Side-chain changes in a minibinder against a primosomal protein N' domain

The target is the primosomal protein N' 3' DNA-binding domain-containing protein from Eubacteriales.

Target sequence: MLIKVQFLKEDKPSGREYTYRSDVPVKVGDKVQINSSAKGIVTEIDVPEEEVAAFADKVKSIVGLVEESETNKE

Starting minibinder sequence: NENEFSEEEERRIRKILEKIYSLYKATKSKEEARRLYEEKFPGLSSEAAEHFVEFLEAGFDLEDLFVGFLQDAAQ

Modelled complex:
């Protein structure tokens, strides 16, 4: 699934939205781990593949959800 | 159809981005990094240059910078 994500700068959404793949279900507003150094907020889901057709094989997948309640509670 | 870069173009772009990345690491100057970005990629918007510099400041690695560049260039 393609999603749009806005990376977090000092824990605030900042900059433009960038498109990533997600192997897990996410919804708008979810915090995700983009890579080893960056987190982001999901701004759109079910993004059309046509938006990335020129570089589809370069589109990276997110690491996964940042689920504070799940990891912190257990 | 002009929305894909050849392998040679990708290598050139990566080399340019690596040079800008090294410049920023050496100087910590957002202004110099932005200026070089705009010089090397004059067809891209000023917002693209600003976003690139923000990625540098946030500590994104070269691969992330390259993918971000591809998305900015696809507009």
């Amino acid at each position: 699934m393609l999603i749009k994500v806005q990376f977090l700068k000092e824990d605030k959404p900042s900059g433009r939205e960038y498109t990533y793949r997600s192997d897990v279900p996410v919804k708008v507003g979810d915090k995700v781990q983009i890579n080893s150094s960056a987190k982001g907020i999901v701004t759109e889901i079910d993004v059309p593949e046509e938006e990335v057709a020129a570089f589809a094989d370069k589109v990276k997948s997110i690491v996964g959800l940042v689920e504070e309640s799940e990891t912190n509670k257990e | 159809n002009e929305n894909e870069f050849s392998e040679e173009e990708e290598r050139r772009i990566r080399k340019i981005l690596e040079k800008i990345y090294s410049l920023y690491k050496a100087t910590k100057s957002k202004e110099e990094a932005r200026r070089l970005y705009e010089e090397k990629f004059p067809g891209l918007s000023s917002e693209a240059a600003e976003h690139f510099v923000e990625f540098l400041e946030a500590g994104f690695d070269l691969e992330d910078l390259f993918v971000g560049f591809l998305q900015d260039a696809a507009q």

All structures and effects described here come from computation, not from experiment.

1. The first change is F60->A, in a binder loop where the phenylalanine rests against target F7 and A38. Introducing it into the binder greatly raises predicted affinity for the target. The alanine only grazes target F7 and N35, but binder E54, E57 and A58 now lie against target G15, K9 and F7, respectively. The bulky ring probably kept helix 3 from settling onto the target. This design becomes the parent sequence, the one on which further changes are made.

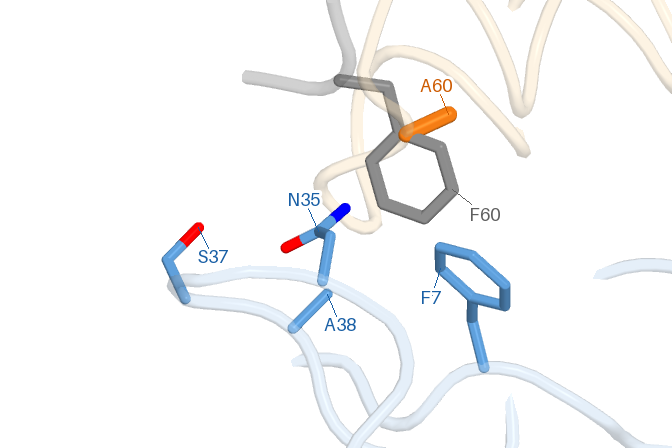
F60->A beside target F7, N35, S37 and A38, with the old side chain in gray, the new one in orange and target residues in blue. Here and below, any dashes link polar atoms that lie close in one sampled model; the description keeps to bonds found in a majority of the models.

2. G68->P replaces a glycine in binder helix 4 that just brushes target Y18. Relative to the parent sequence, the change seems to strongly disfavor complex formation in the model. The proline meets target Y18, binder V67 gains contact with target Y18 and Y20, and binder A74 with target F55. However, the backbone hydrogen bond from binder G59 to target N35 disappears, along with the salt bridge from binder D61 to target K60 and the contact of binder E54 with target G15. Proline likely distorts the helix and shifts the binder, and the glycine stays.

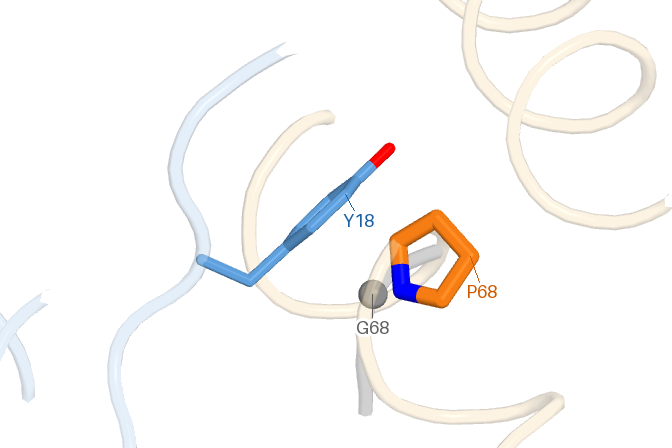
G68->P next to target Y18.

3. N3->G removes a side chain in the binder's N-terminal loop that has only glancing contact with target A54. Its effect on binding is evaluated, and the computed call is neutral. Glycine skims the same residue, which suggests that the asparagine contributes little. The parent sequence is unchanged.

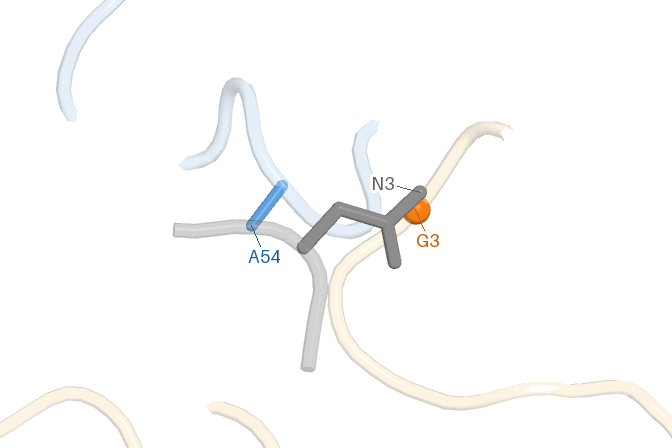
N3->G near target A54, with the old binder laid onto the new pose.

4. F55->I + A60->F alters two binder positions: F55 in helix 3, which lies against target F7 and Y18, and loop residue A60, which grazes target F7 and N35. The pair is expected to weaken binding. Isoleucine keeps both aromatic partners, and the restored phenylalanine meets target F7 and A38. Binder E54 and A58 lose their contacts, and the backbone hydrogen bond of binder G59 moves from target N35 to S37. Binder D64 now leans on target N35, while binder K30 approaches the like charge of target K9. Design 1 points to bulk at position 60 as a likely cause, although the isoleucine's share is not isolated. Neither change is kept.

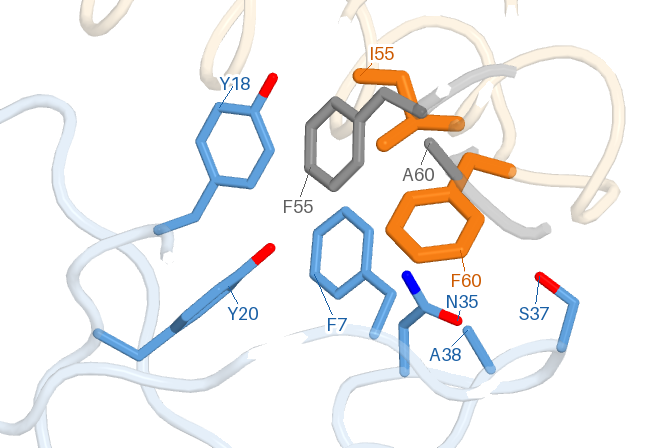
F55->I + A60->F among target F7, Y18, Y20, N35, S37 and A38.

5. F55->Y adds a hydroxyl to the binder ring that sits against target F7 and Y18. Here the change keeps predicted binding about steady. Tyrosine retains both contacts and forms a hydrogen bond to target Y20, while binder A60 draws closer to target F7. The new bond may only repay the cost of taking the hydroxyl out of water. The parent sequence stays as it is.

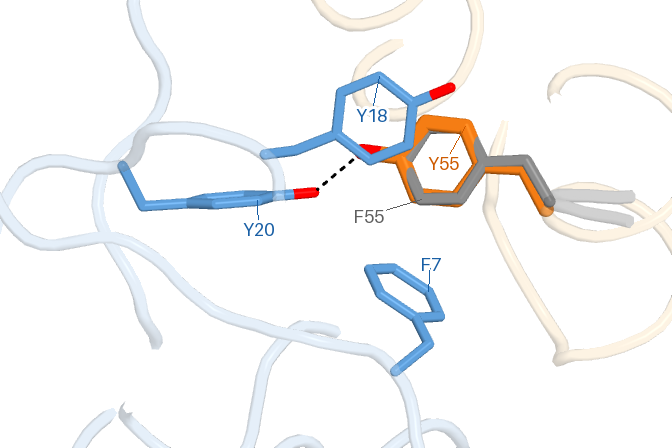
F55->Y with target F7, Y18 and Y20.

6. E57->K + D64->I replaces two binder acids. E57 in helix 3 forms a salt bridge with target K9, while D64 in helix 4 touches target F7, hydrogen bonds to target Y20 and N35, and pairs with the charge of target K60. Predicted affinity following these changes, with the parent sequence as reference, decreases sharply. No reliable bound arrangement emerges, so new contacts cannot be described. Lysine would presumably repel target K9, and isoleucine cannot supply aspartate's polar bonds, but the two effects cannot be separated. Both changes are dropped.

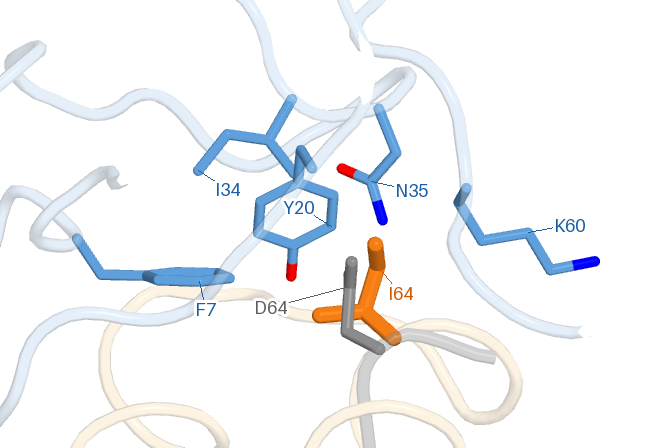
D64->I with target F7, Y20, I34, N35 and K60.

7. H51->N changes a residue in binder helix 3 that leans on target R16. Introducing it into the binder roughly keeps its modelled affinity for the target. Asparagine still reaches the arginine, though binder E54 loses touch with target G15. A smaller polar group appears to serve about as well as the histidine ring. The parent sequence retains H51.

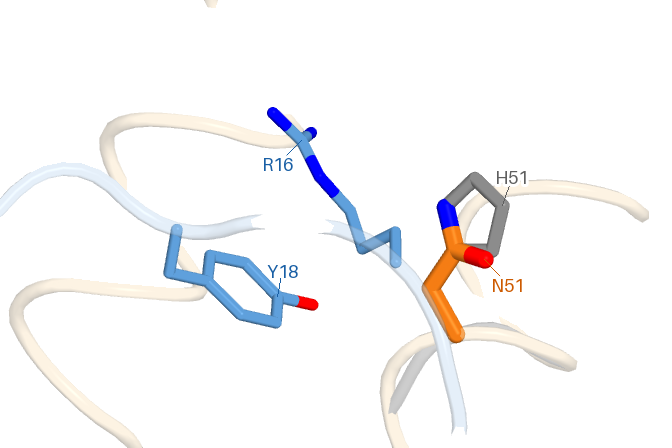
H51->N beside target R16 and Y18.

8. N3->I + E57->D combines a change in the binder's N-terminal loop, where N3 skims target A54, with a shortening of the helix 3 acid that pairs with target K9. Relative to the parent sequence, the pair seems to leave predicted complex formation unaffected. Isoleucine remains at the fringe, aspartate preserves the salt bridge, and binder A60 moves against target F7. At binder position 57, charge probably matters more than length. Neither change is carried forward.

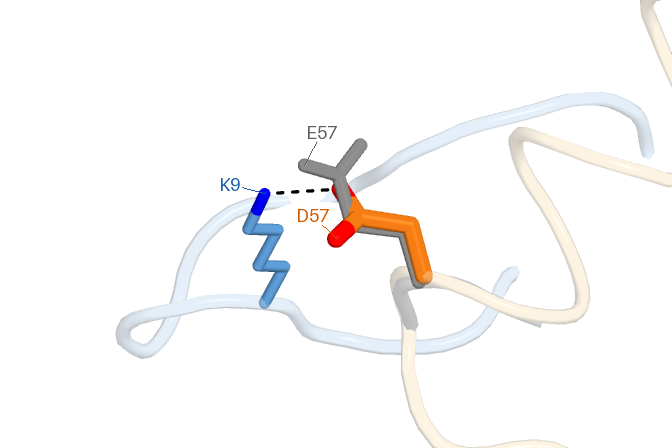
E57->D facing target K9.

9. F55->L puts an aliphatic side chain in place of the binder helix 3 ring that contacts target F7 and Y18. On evaluation, its predicted effect on binding is favorable. Leucine holds the same two partners, and binder A60 comes to rest on target F7. That extra contact also appears in the neutral designs 5 and 8, so the contacts alone do not explain the gain. Leucine may fit the space better, and it is a good helix former. This design becomes the parent sequence.

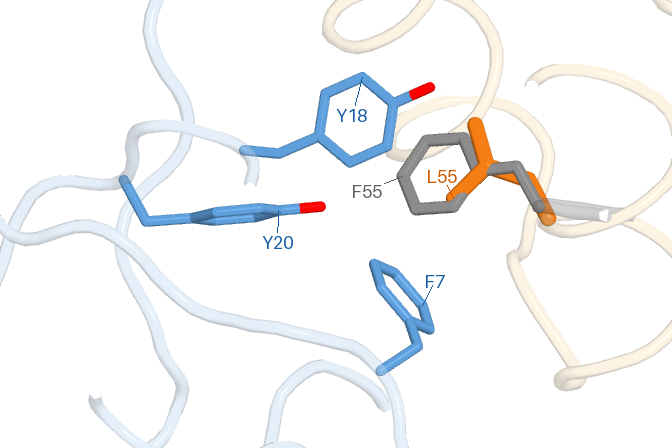
F55->L with target F7, Y18 and Y20.

10. G59->L adds a side chain to the binder loop glycine whose backbone hydrogen bonds to target N35. The change is expected to weaken binding severely. The model cannot place this binder on the target with confidence. Glycine allows backbone angles that are difficult for other residues, so leucine may strain the turn between helices 3 and 4, or simply lack room. The glycine is retained.

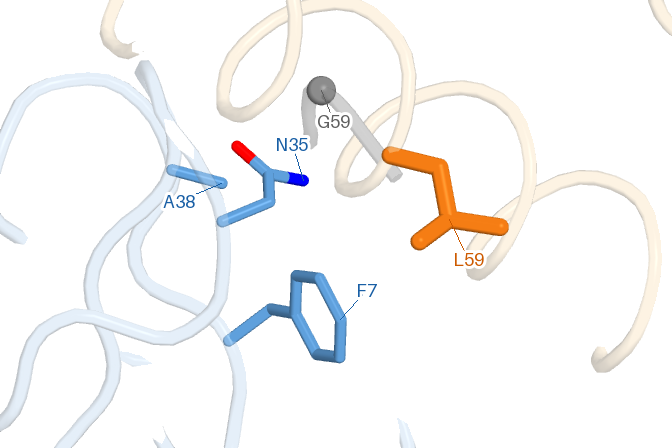
G59->L near target F7, N35 and A38, with the variant laid onto the earlier design's pose.

11. L55->V shortens the binder side chain lying against target F7 and Y18. Here the change keeps computed binding roughly level. Valine reaches both rings, suggesting that this patch accepts hydrophobic side chains of more than one shape. Leucine remains in the parent sequence.

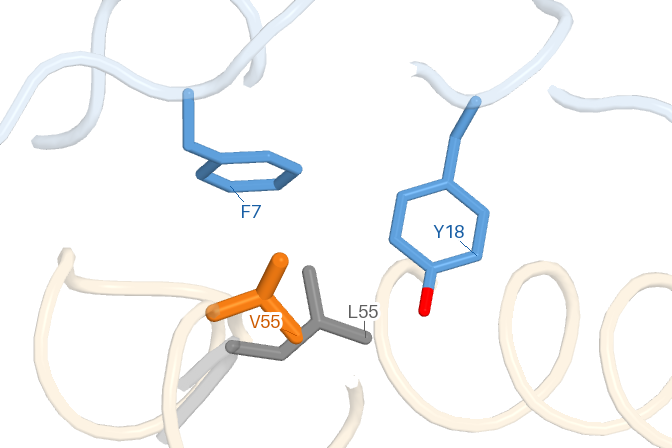
L55->V against target F7 and Y18.

12. D64->P removes the binder helix 4 aspartate that touches target F7, hydrogen bonds to target Y20 and N35, and forms a salt bridge with target K60. With the parent sequence as reference, modelled affinity decreases greatly. Proline sits against target F7 and N35 but makes none of those polar bonds. Binder D61 trades its salt bridge with target K60 for a hydrogen bond to target N35, binder G59 switches from target N35 to S37, and binder V67 meets target Y20. The lost carboxylate is a likely cause, perhaps compounded by proline's rigid backbone. The change is not kept.

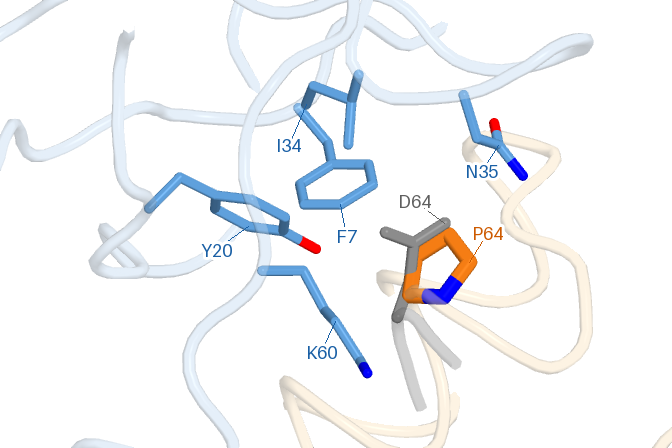
D64->P with target F7, Y20, I34, N35 and K60.

13. G59->S + D61->E alters the binder loop at two points. G59 bonds through its backbone to target N35, while D61 rests on that same asparagine and pairs with target K60. Introducing both changes into the binder lowers its predicted affinity. The serine backbone bonds to target S37 instead, and the glutamate, still touching target N35, gives up the salt bridge for a hydrogen bond to target S36. The loop seems to sit less well in this arrangement, though either change could be responsible. Both are set aside.

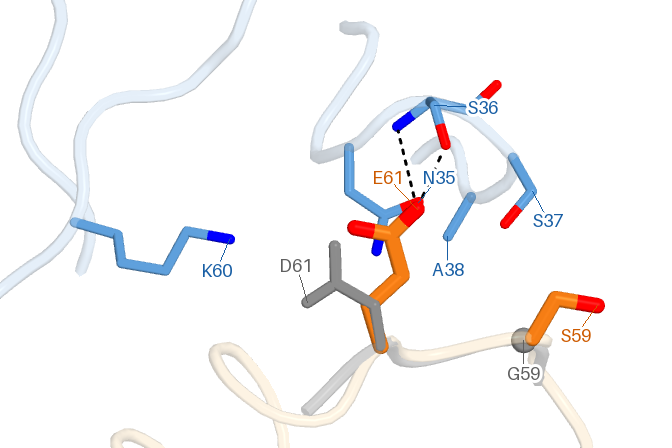
G59->S + D61->E with target N35, S36, S37, A38 and K60.

14. F66->Q replaces a ring in binder helix 4 that lies along target K58. Relative to the parent sequence, the change is predicted to disfavor complex formation. Glutamine finds no lasting contact with the target. A lysine has a long hydrocarbon stem beneath its charge, and phenylalanine probably covers that stem better than a flexible polar group can. The binder keeps F66.

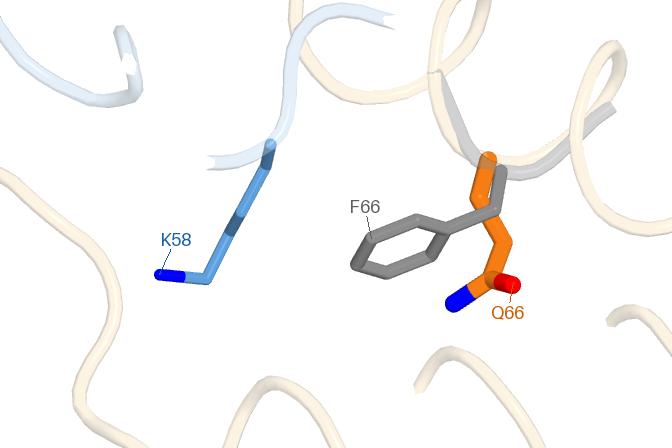
F66->Q beside target K58.

15. N1->S changes the binder's first residue, which has no persistent contact with the target. Its effect on binding is evaluated, and the computed call is favorable. Serine makes no lasting contact either, so the interface offers no explanation for the result. The change joins the parent sequence.

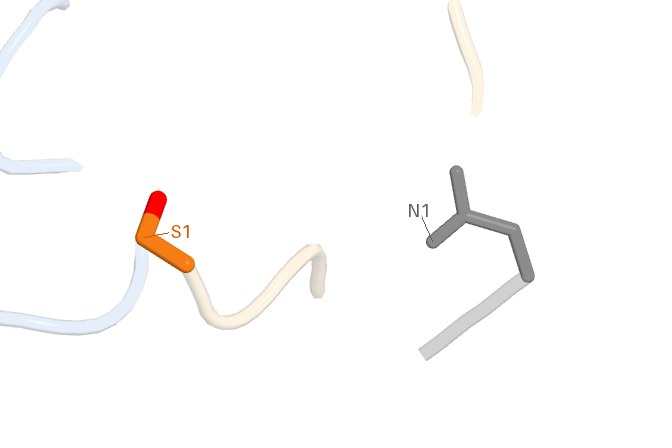
N1->S, with the old binder laid onto the new pose and no target residue close enough to be drawn.

16. E4->A + E54->D changes two binder glutamates: E4 in the N-terminal loop, which brushes target A54, and E54 in helix 3, which rests on target G15. Together they are expected to improve binding. Each new residue keeps the contact of the old one, leaving the gain unexplained. A shorter acid might sit more comfortably against the target loop, but neither change is tested alone. Both enter the parent sequence.

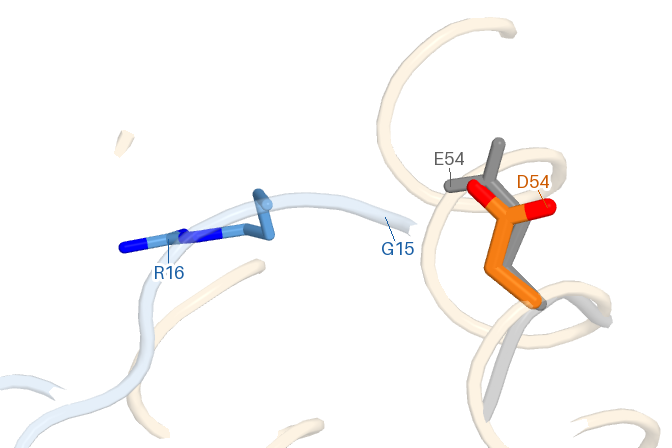
E54->D near target G15 and R16.

17. A60->L enlarges the binder loop residue that now sits against target F7. Here the change lowers predicted binding by a wide margin. Leucine still touches that ring, but binder D54 leaves target G15, binder D61 no longer rests on target N35, and the backbone bond of binder G59 moves from target N35 to S37. The pattern resembles design 4 and suggests that a large side chain here wedges its neighbors out of place. The alanine stays.

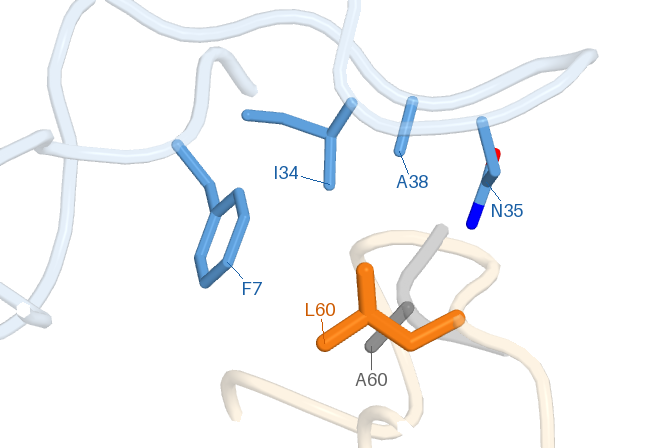
A60->L with target F7, I34, N35 and A38.

The best design overall is design 16, which carries N1->S + E4->A + E54->D + F55->L + F60->A. It is predicted to bind far better than the starting sequence, and its interface is modelled with confidence.

Final minibinder sequence: SENAFSEEEERRIRKILEKIYSLYKATKSKEEARRLYEEKFPGLSSEAAEHFVDLLEAGADLEDLFVGFLQDAAQ

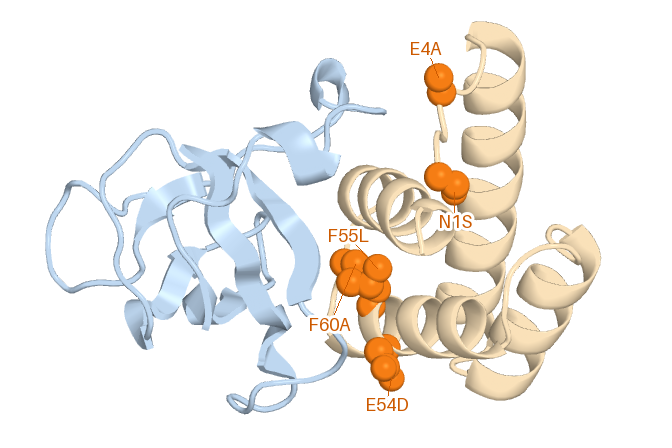
The whole final complex, with the target in pale blue, the binder in pale orange and the side chains that differ from the start as orange spheres.

Against this target, the predictions favor an interface carried by binder helices 3 and 4 and a compact loop between them. Target F7 and Y18 are best met by modest hydrophobic side chains: leucine or valine at binder position 55, with alanines at 58 and 60 against target F7. In the loop, the predictions favor glycine at 59 and aspartate at 61, engaging target N35 and K60. Every design that loses the backbone bond from binder position 59 to target N35 fares worse, even when a bond to target S37 replaces it.

Around this center, the favored designs set acids against the target's basic residues. Binder D64 ties together target Y20, N35 and K60, and either glutamate or aspartate at binder position 57 pairs with target K9. Phenylalanine is preferred to glutamine at binder position 66, over target K58, while histidine and asparagine serve alike at 51. The final model also has binder E10 pairing with target K58, binder L70 and Q71 covering target F55, and binder D72 bonding to target R16 and Y18, although these positions are never varied. The predictions argue against bulk at binder positions 59 and 60, proline at 64 or 68, and giving up the acids at 57 and 64 together.